Designing an antibody Fv against a DUF465 protein

The target was a DUF465 domain-containing protein from Cellvibrionaceae, with this sequence: MTRPNHAFSASLKGTEQLREKLIGEITRFERQLDALKASDEPVDFSMMQTYKELIHSRRDMLAQLPASF

Its site comprised two helical stretches and the acidic loop between them. The binder was an antibody Fv, which began as: VH: QVQLVQSGAEVKKPGSSVKVSCKASGGPYIDLSASWVRQAPGQGLEYLGWILTDYGVAKYNEKFKGRVTITADKSTSTAYMELSSLRSEDTAVYYCARKVRDLGRRGYTREYWGQGTMVTVSS VL: DVVMTQSPLSLPVTLGQPASISCRSSQSVVDSDGDNWLYWFQQRPGQSPRRLIYKASNRASGVPDRFSGSGSGTDFTLKISRVEAEDVGVYYCMQGFGIVGTFGQGTKLEIK

Modelled complex:
């Protein structure tokens, strides 16, 4: 079966700090991806896909955190 | 205008390592990526790998199987390529190519190439 | 690996005449939006490479309009409508779709 992702499990305060960090990273990567896509000459496809994968992994981590309540 | 300057030529013995630098100057710009490409004497171009310079994620040509490491230092606007376990067939000119968003030109993307760095591997 | 195959490898051309270079990829370089991730580069003697074409058909900044790219999927062409003396050099296609790019073997353009 799948291994639980407890690497980010912590006290309620630690979980909220991690949640804020992940949201911040997703926001930063989404802005970078938009910049890469919106340019007249984009970077390579694989580079843009790499940012999409970074966003996806952070969203997966965020979804695995305990709910706030 | 953005300019790329690479570190100077190197002569290396087999089994050693070389680290080539690629410094960007001029500005303002937003750094997007740095790529490393090599050319053996009389031969074509060969891609080594790239880095997304803001975050520092790098990807590599599997041919080199962990012999290549690409890094970036945002504080100095410098990208690096290190090639380890050098062989005579690694003798080549090593080029960096960088994509930036040129803020002095309406934020359009520009691609710049360094002058190349000759690396000679001989016993 | 995506293998890029160019033809011809040597291309002697008379000044003022057209030139055409073919590039074929071993697999599709088209993304889900229909964009072809194919580049053309020029390397003049003794110089660093210079990008001519991105996404198969778009000229990079400062590239003369006598250079044009076409094709899709796996088959691509670079055309020079009227060859000038400064066009001497080696031309490379490169795919930007895989994890890292891969270059064709190069086509040496010479004035005959």
């Amino acid at each position: 079966m799948t291994r639980p992702n407890h690497a980010f499990s912590a006290s309620l305060k630690g979980t909220e700090q991690l949640r804020e960090k992940l949201i911040g990273e997703i926001t930063r990567f989404e802005r970078q991806l938009d910049a890469l896509k919106a340019s007249d000459e984009p970077v390579d496809f694989s580079m843009m896909q790499t940012y999409k994968e970074l966003i996806h992994s952070r969203r997966d981590m965020l979804a695995q955190l305990p709910a706030s309540f | 205008q953005v300019q790329l300057v690479q570190s100077g030529a190197e002569v290396k013995k087999p089994g050693s390592s070389v680290k080539v630098s690629c410094k960007a100057s001029g500005g303002p710009y937003i750094d997007l990526s740095a790529s490393w490409v090599r050319q053996a004497p009389g031969q074509g171009l060969e891609y080594l790998g790239w880095i997304l310079t803001d975050y520092g994620v790098a990807k590599y040509n599997e041919k080199f199987k962990g012999r290549v490491t690409i890094t970036a230092d945002k504080s100095t606007s410098t990208a690096y390529m290190e090639l380890s376990s050098l062989r005579s067939e690694d003798t080549a000119v090593y080029y960096c190519a960088r994509k930036v968003r040129d803020l002095g030109r309406r934020g359009y993307t520009r691609e710049y190439w360094g002058q190349g760095t000759m690396v000679t591997v001989s016993s | 690996d995506v293998v890029m195959t160019q033809s011809p490898l040597s291309l002697p051309v008379t000044l003022g005449q057209p030139a055409s270079i073919s590039c074929r990829s071993s697999q599709s370089v088209v993304d889900s939006d229909g964009d072809n991730w194919l580049y053309w580069f020029q390397q003049r003697p003794g110089q660093s490479p210079r990008r001519l074409i991105y996404k198969a058909s778009n000229r990079a900044s400062g590239v003369p309009d006598r250079f044009s790219g076409s094709g899709s999927g796996t088959d691509f062409t670079l055309k020079i409508s009227r060859v000038e003396a400064e066009d001497v050099g080696v031309y490379y296609c490169m795919q930007g779709f895989g994890i890292v790019g891969t270059f064709g073997q190069g086509t040496k353009l010479e004035i005959k």

Structures and outcomes were computed rather than measured, so every verdict on binding is a prediction resting on the score of a modeled interface. Numbering runs sequentially along each chain, not by an antibody scheme. Binder residues are marked heavy or light, and all others are the target's.

At the start, heavy Trp50, Leu52 and Tyr55 covered a largely hydrophobic helical surface including the target's Phe29, Met47, Thr50, Tyr51 and Leu54, while heavy Asp54 formed a salt bridge with Arg28. The light chain gathered around Phe45 and shared the acidic loop, including Asp40, Glu41 and Asp44, with CDR-H3. This design was the first incumbent, the best so far, on which changes were made and against which they were judged.

The first mutant, light F97I, scored about level with the incumbent. Isoleucine rested against Phe45 as phenylalanine had, suggesting that this CDR-L3 contact did not require an aromatic ring.

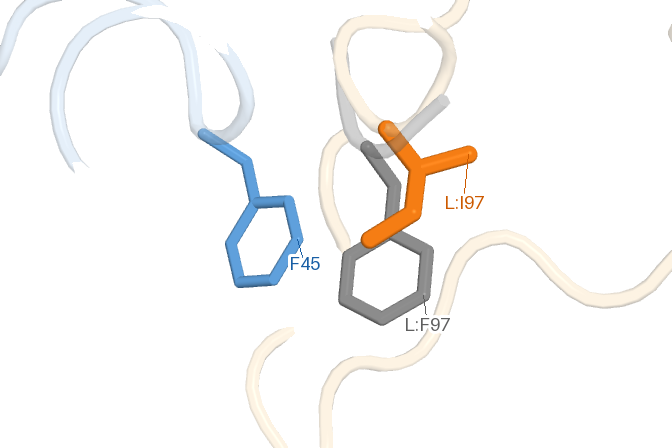
Light F97I beside Phe45, with the old side chain gray, the new one orange and the target's residues blue. The close-ups each come from a single predicted structure, whose polar contacts are dashed; a bond that most other predictions lack is treated as absent in the text.

Light D31M/W37V was also comparable by the score. Both CDR-L1 positions still touched Phe45, but the small valine gave up tryptophan's contacts with Pro42, Asp44 and Met48, and light Tyr39 lost its hydrogen bond to Asp44. New heavy-chain contacts with Ala35 and Ser39 may have compensated.

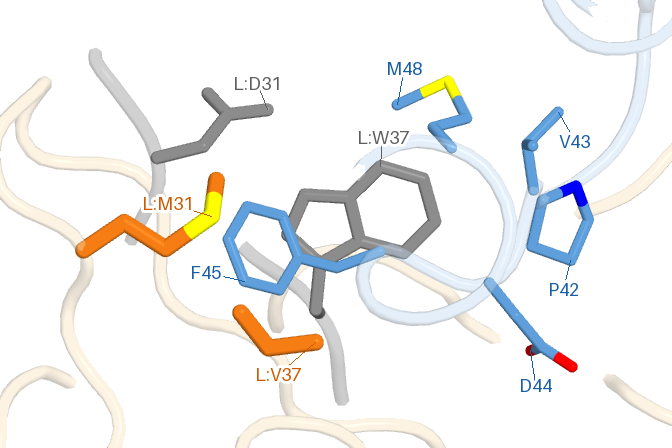
Light D31M/W37V with the target's Pro42, Asp44, Phe45 and Met48.

Heavy S33R/R110K made no clear difference. In CDR-H1, the new arginine kept serine's contact with Met47 and added a salt bridge to Asp44. In CDR-H3, the old arginine had only grazed Asp40 and Glu41, and lysine found no lasting partner. The bridge from heavy Asp54 to Arg28 disappeared, so one charge pair may have offset another.

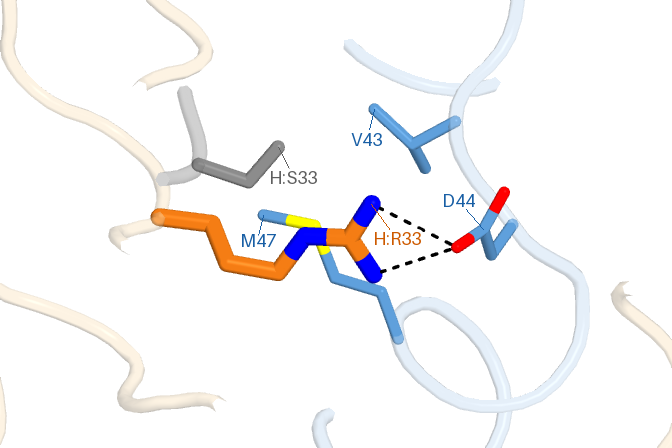
Heavy S33R with the target's Val43, Asp44 and Met47.

With heavy R101Q, the score was essentially unchanged. Arginine and glutamine both merely brushed Ala35, so the positive charge at this CDR-H3 position seemed dispensable. Elsewhere, heavy Asp54 gained a hydrogen bond to Gln32.

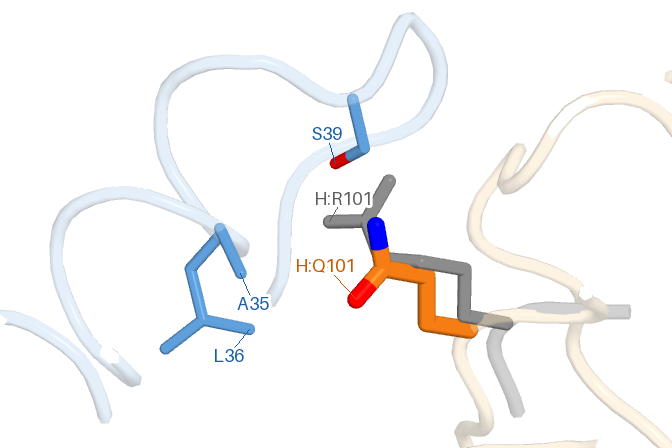
Heavy R101Q near the target's Ala35, Leu36 and Ser39.

Heavy R101Y likewise matched the incumbent. The ring turned the glancing contact with Ala35 into packing, and heavy Leu32 and heavy Asp54 both gained contacts with Gln32. Why the fuller interface brought no advantage was unclear.

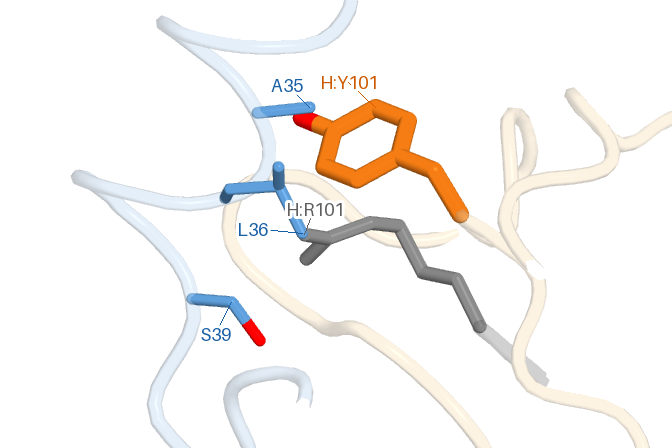
Heavy R101Y near the target's Ala35, Leu36 and Ser39.

The heavy S33I mutant was neither superior nor inferior. Serine had touched only Met47, whereas the larger, hydrophobic isoleucine also reached Leu36 and Val43. Heavy Leu52 lost its own contact with Met47, however, so packing may simply have been redistributed.

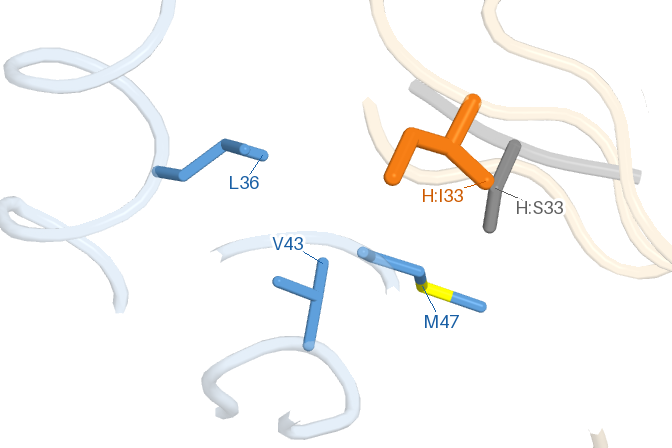
Heavy S33I with the target's Leu36, Val43 and Met47.

Heavy T109S left the score about where it was. Serine preserved the hydroxyl group and the hydrogen bond from CDR-H3 to Ser39, while its packing moved from Glu41 to Ser39.

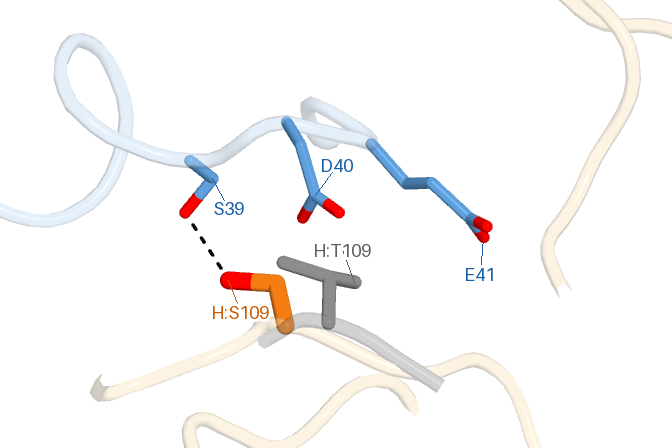
Heavy T109S beside the target's Ser39, Asp40 and Glu41.

Heavy V57H was on a par with the incumbent. Valine in CDR-H2 had lain against Thr50 and Leu54, and the more polar histidine kept only Thr50. The heavy chain gained contacts at Ala35 and Glu41 as the light chain lost hydrogen bonds to Asp40 and Asp44, apparently an even trade.

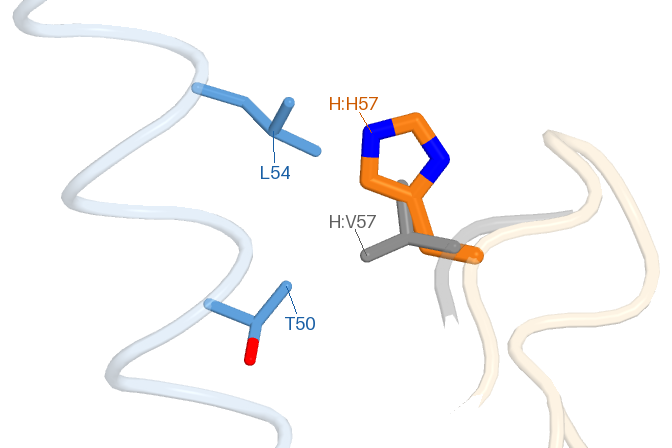
Heavy V57H with the target's Thr50 and Leu54.

Heavy L52V was inferior by the score. Leucine in CDR-H2 had nestled against Met47, Thr50 and Tyr51, and the mutant could not be placed reliably on the target. The shorter, beta-branched valine perhaps failed to span that patch, though there were no trustworthy new contacts to confirm it.

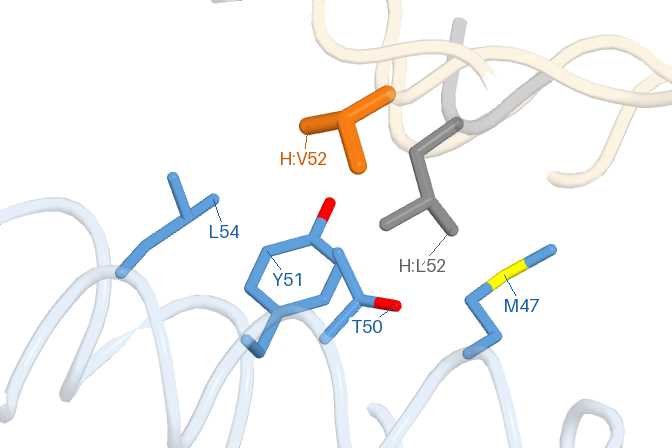
Heavy L52V with the target's Met47, Thr50, Tyr51 and Leu54.

Heavy E111G was superior by the score and replaced the starting design as the incumbent. The CDR-H3 glutamate had made no stable contact, whereas glycine formed a backbone hydrogen bond with Glu41. Heavy Tyr47 gained a hydrogen bond to Asp44, and heavy Leu32 and heavy Thr109 engaged Ala35, although some light-chain packing on Pro42 and Asp44 was lost. Removing a negative charge near the acidic loop plausibly helped, as might glycine's flexibility.

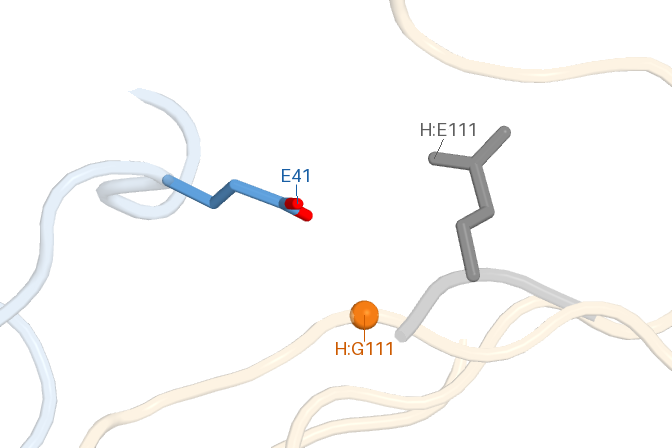
Heavy E111G beside the target's Glu41.

Heavy T109S, repeated on this new background, again scored about even. Serine retained threonine's contacts with Ala35 and Ser39 and added hydrogen bonding to the backbone of Ala38. The threonine methyl group thus appeared unimportant in both settings.

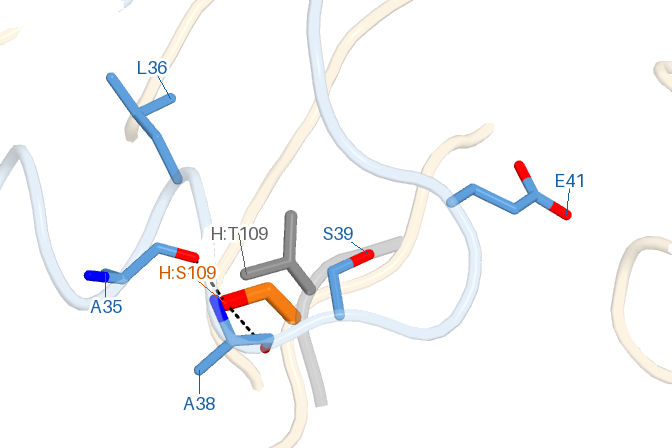
Heavy T109S with the target's Ala35, Ala38 and Ser39.

The score judged heavy L32R/D54G far inferior. The CDR-H1 leucine had packed against Ala35 and Leu36, and the CDR-H2 aspartate had paired with Arg28 and touched Gln32. No dependable bound arrangement emerged for the mutant. Putting a charge on a hydrophobic patch and removing a salt bridge could each have hurt, but their effects could not be separated.

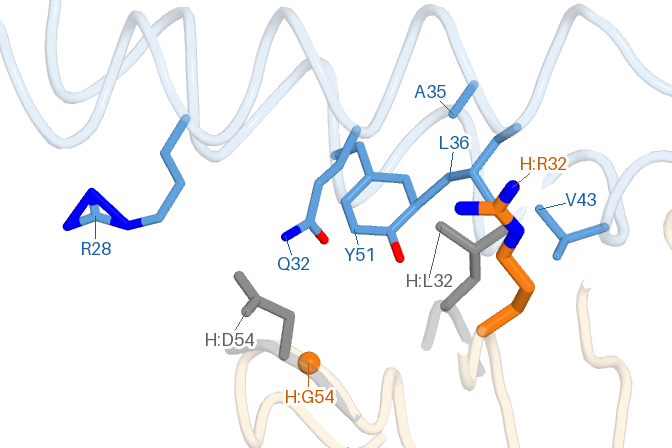
Heavy L32R/D54G with the target's Arg28, Gln32, Ala35 and Leu36.

Heavy D54S/light G96Y also proved far inferior. Serine removed the charge facing Arg28, while tyrosine put a large ring where the CDR-L3 glycine had hydrogen-bonded to Phase45's backbone. The mutant's placement was too uncertain to show whether lost charge, crowding or both were responsible.

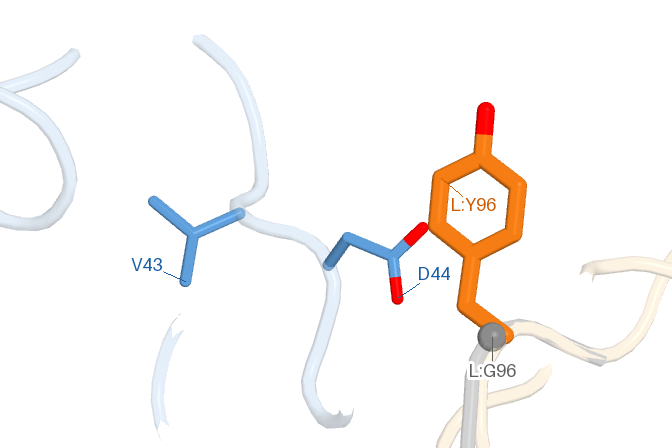
Light G96Y near the target's Val43 and Asp44.

Light G96E came out inferior to the incumbent. The backbone hydrogen bond with Phe45 vanished, and glutamate pressed against the similarly charged Asp44, which lost its bond to heavy Tyr47. Repulsion and added bulk probably outweighed a salt bridge gained between heavy Lys99 and Asp44.

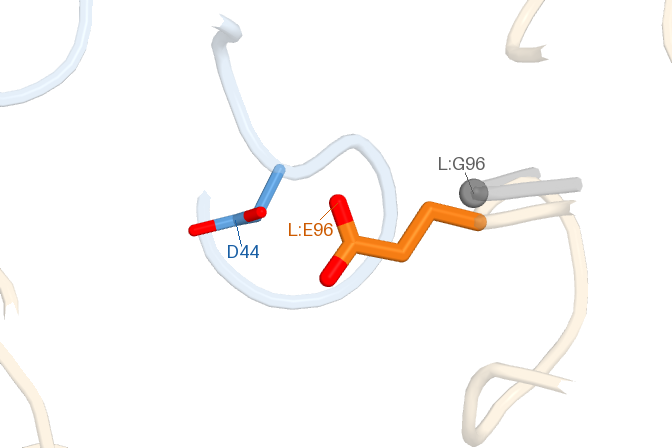
Light G96E beside the target's Asp44.

Light W37Y/Y54N was superior by the score, and both changes joined heavy E111G in the incumbent. In CDR-L1, tyrosine kept tryptophan's packing against Phe45 and Met48 but no longer touched Asp44. In the framework, the old tyrosine had lain against Asp40 and Pro42, whereas asparagine contacted Asp40 and Glu41 and hydrogen-bonded to the Asp40 backbone. Smaller side chains with polar groups may have suited the loop better, but neither change was tested alone.

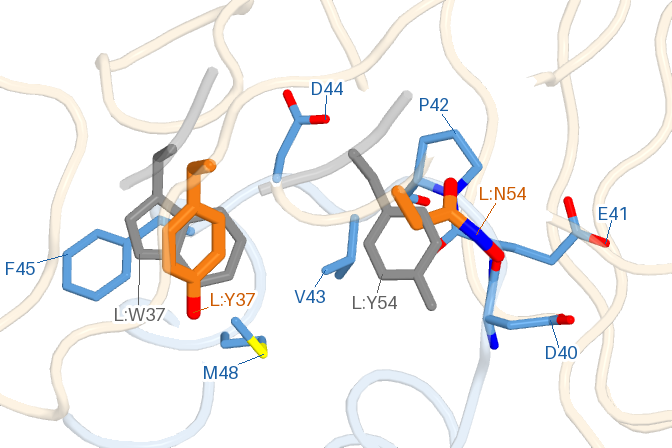
Light W37Y/Y54N with the target's Asp40 through Phe45 and Met48.

By the score, heavy D54E was far inferior. Glutamate kept the charge, yet the salt bridge to Arg28 and the packing against Gln32 dwindled to faint contacts. Heavy Asp31 also lost its backbone hydrogen bond to Gln32, and heavy Arg101 its packing against Ala35. Since an earlier mutant had lost the same bridge without penalty, the longer side chain may have disturbed the wider fit along this helix.

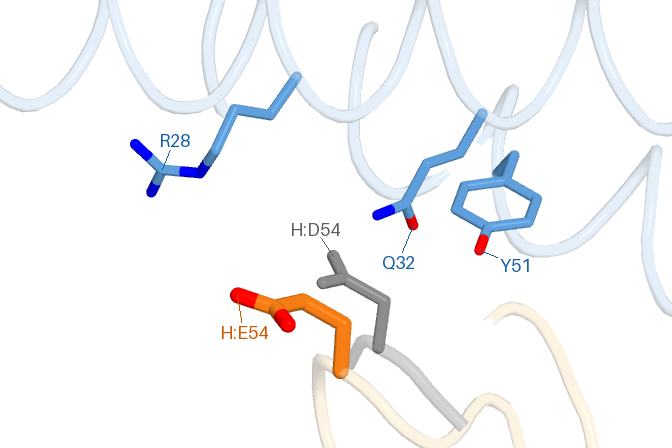
Heavy D54E with the target's Arg28, Gln32 and Tyr51.

Light S61R roughly tied with the incumbent and was not kept. Like serine, arginine at this CDR-L2 position only skimmed Asp40, forming no salt bridge despite the opposite charge.

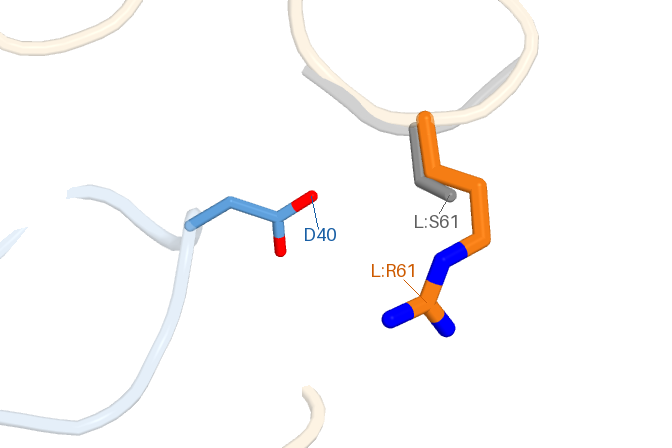
Light S61R near the target's Asp40.

The best design overall combined heavy E111G with light W37Y/Y54N. It was far superior to the start by the score, and its interface was predicted with confidence. Its sequence was: VH: QVQLVQSGAEVKKPGSSVKVSCKASGGPYIDLSASWVRQAPGQGLEYLGWILTDYGVAKYNEKFKGRVTITADKSTSTAYMELSSLRSEDTAVYYCARKVRDLGRRGYTRGYWGQGTMVTVSS VL: DVVMTQSPLSLPVTLGQPASISCRSSQSVVDSDGDNYLYWFQQRPGQSPRRLINKASNRASGVPDRFSGSGSGTDFTLKISRVEAEDVGVYYCMQGFGIVGTFGQGTKLEIK

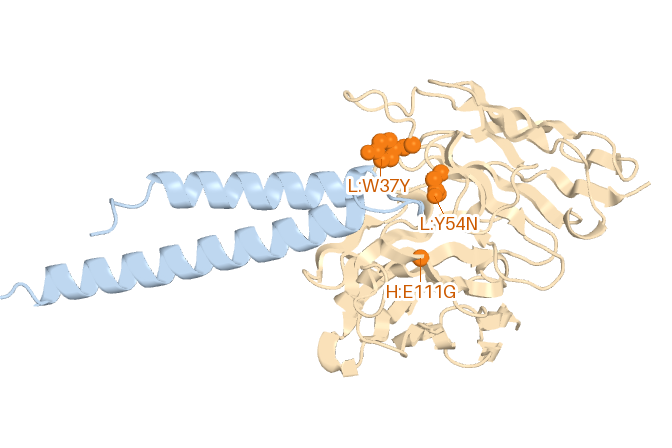
The whole final complex, with the target pale blue, the binder pale orange and the side chains that differ from the start as orange spheres.

On the target's helices, the predictions favored hydrophobic coverage: heavy Leu32 against Ala35 and Leu36, heavy Trp50 and heavy Leu52 around Met47, and heavy Tyr55 against Phe29, Tyr51 and Leu54. The two aromatics were never varied, so their importance was inferred from contacts alone. Length appeared to matter, with leucine preferred over valine at heavy 52 and aspartate over glutamate at heavy 54, opposite Arg28.

Around Phe45, the predictions favored glycine at light 96, with CDR-L3 backbone hydrogen bonds to Phe45 and Ser46, and accepted either hydrophobic residue tried at light 97. Along the acidic loop they favored tyrosine at light 37 together with asparagine at light 54, and glycine at heavy 111. That glycine's bond to Glu41 was absent from the final interface, hinting that losing the glutamate mattered more. The modeled results argued against crowding the loop with acidic side chains, and against assuming that a conservative change is safe or that an extra contact improves predicted binding.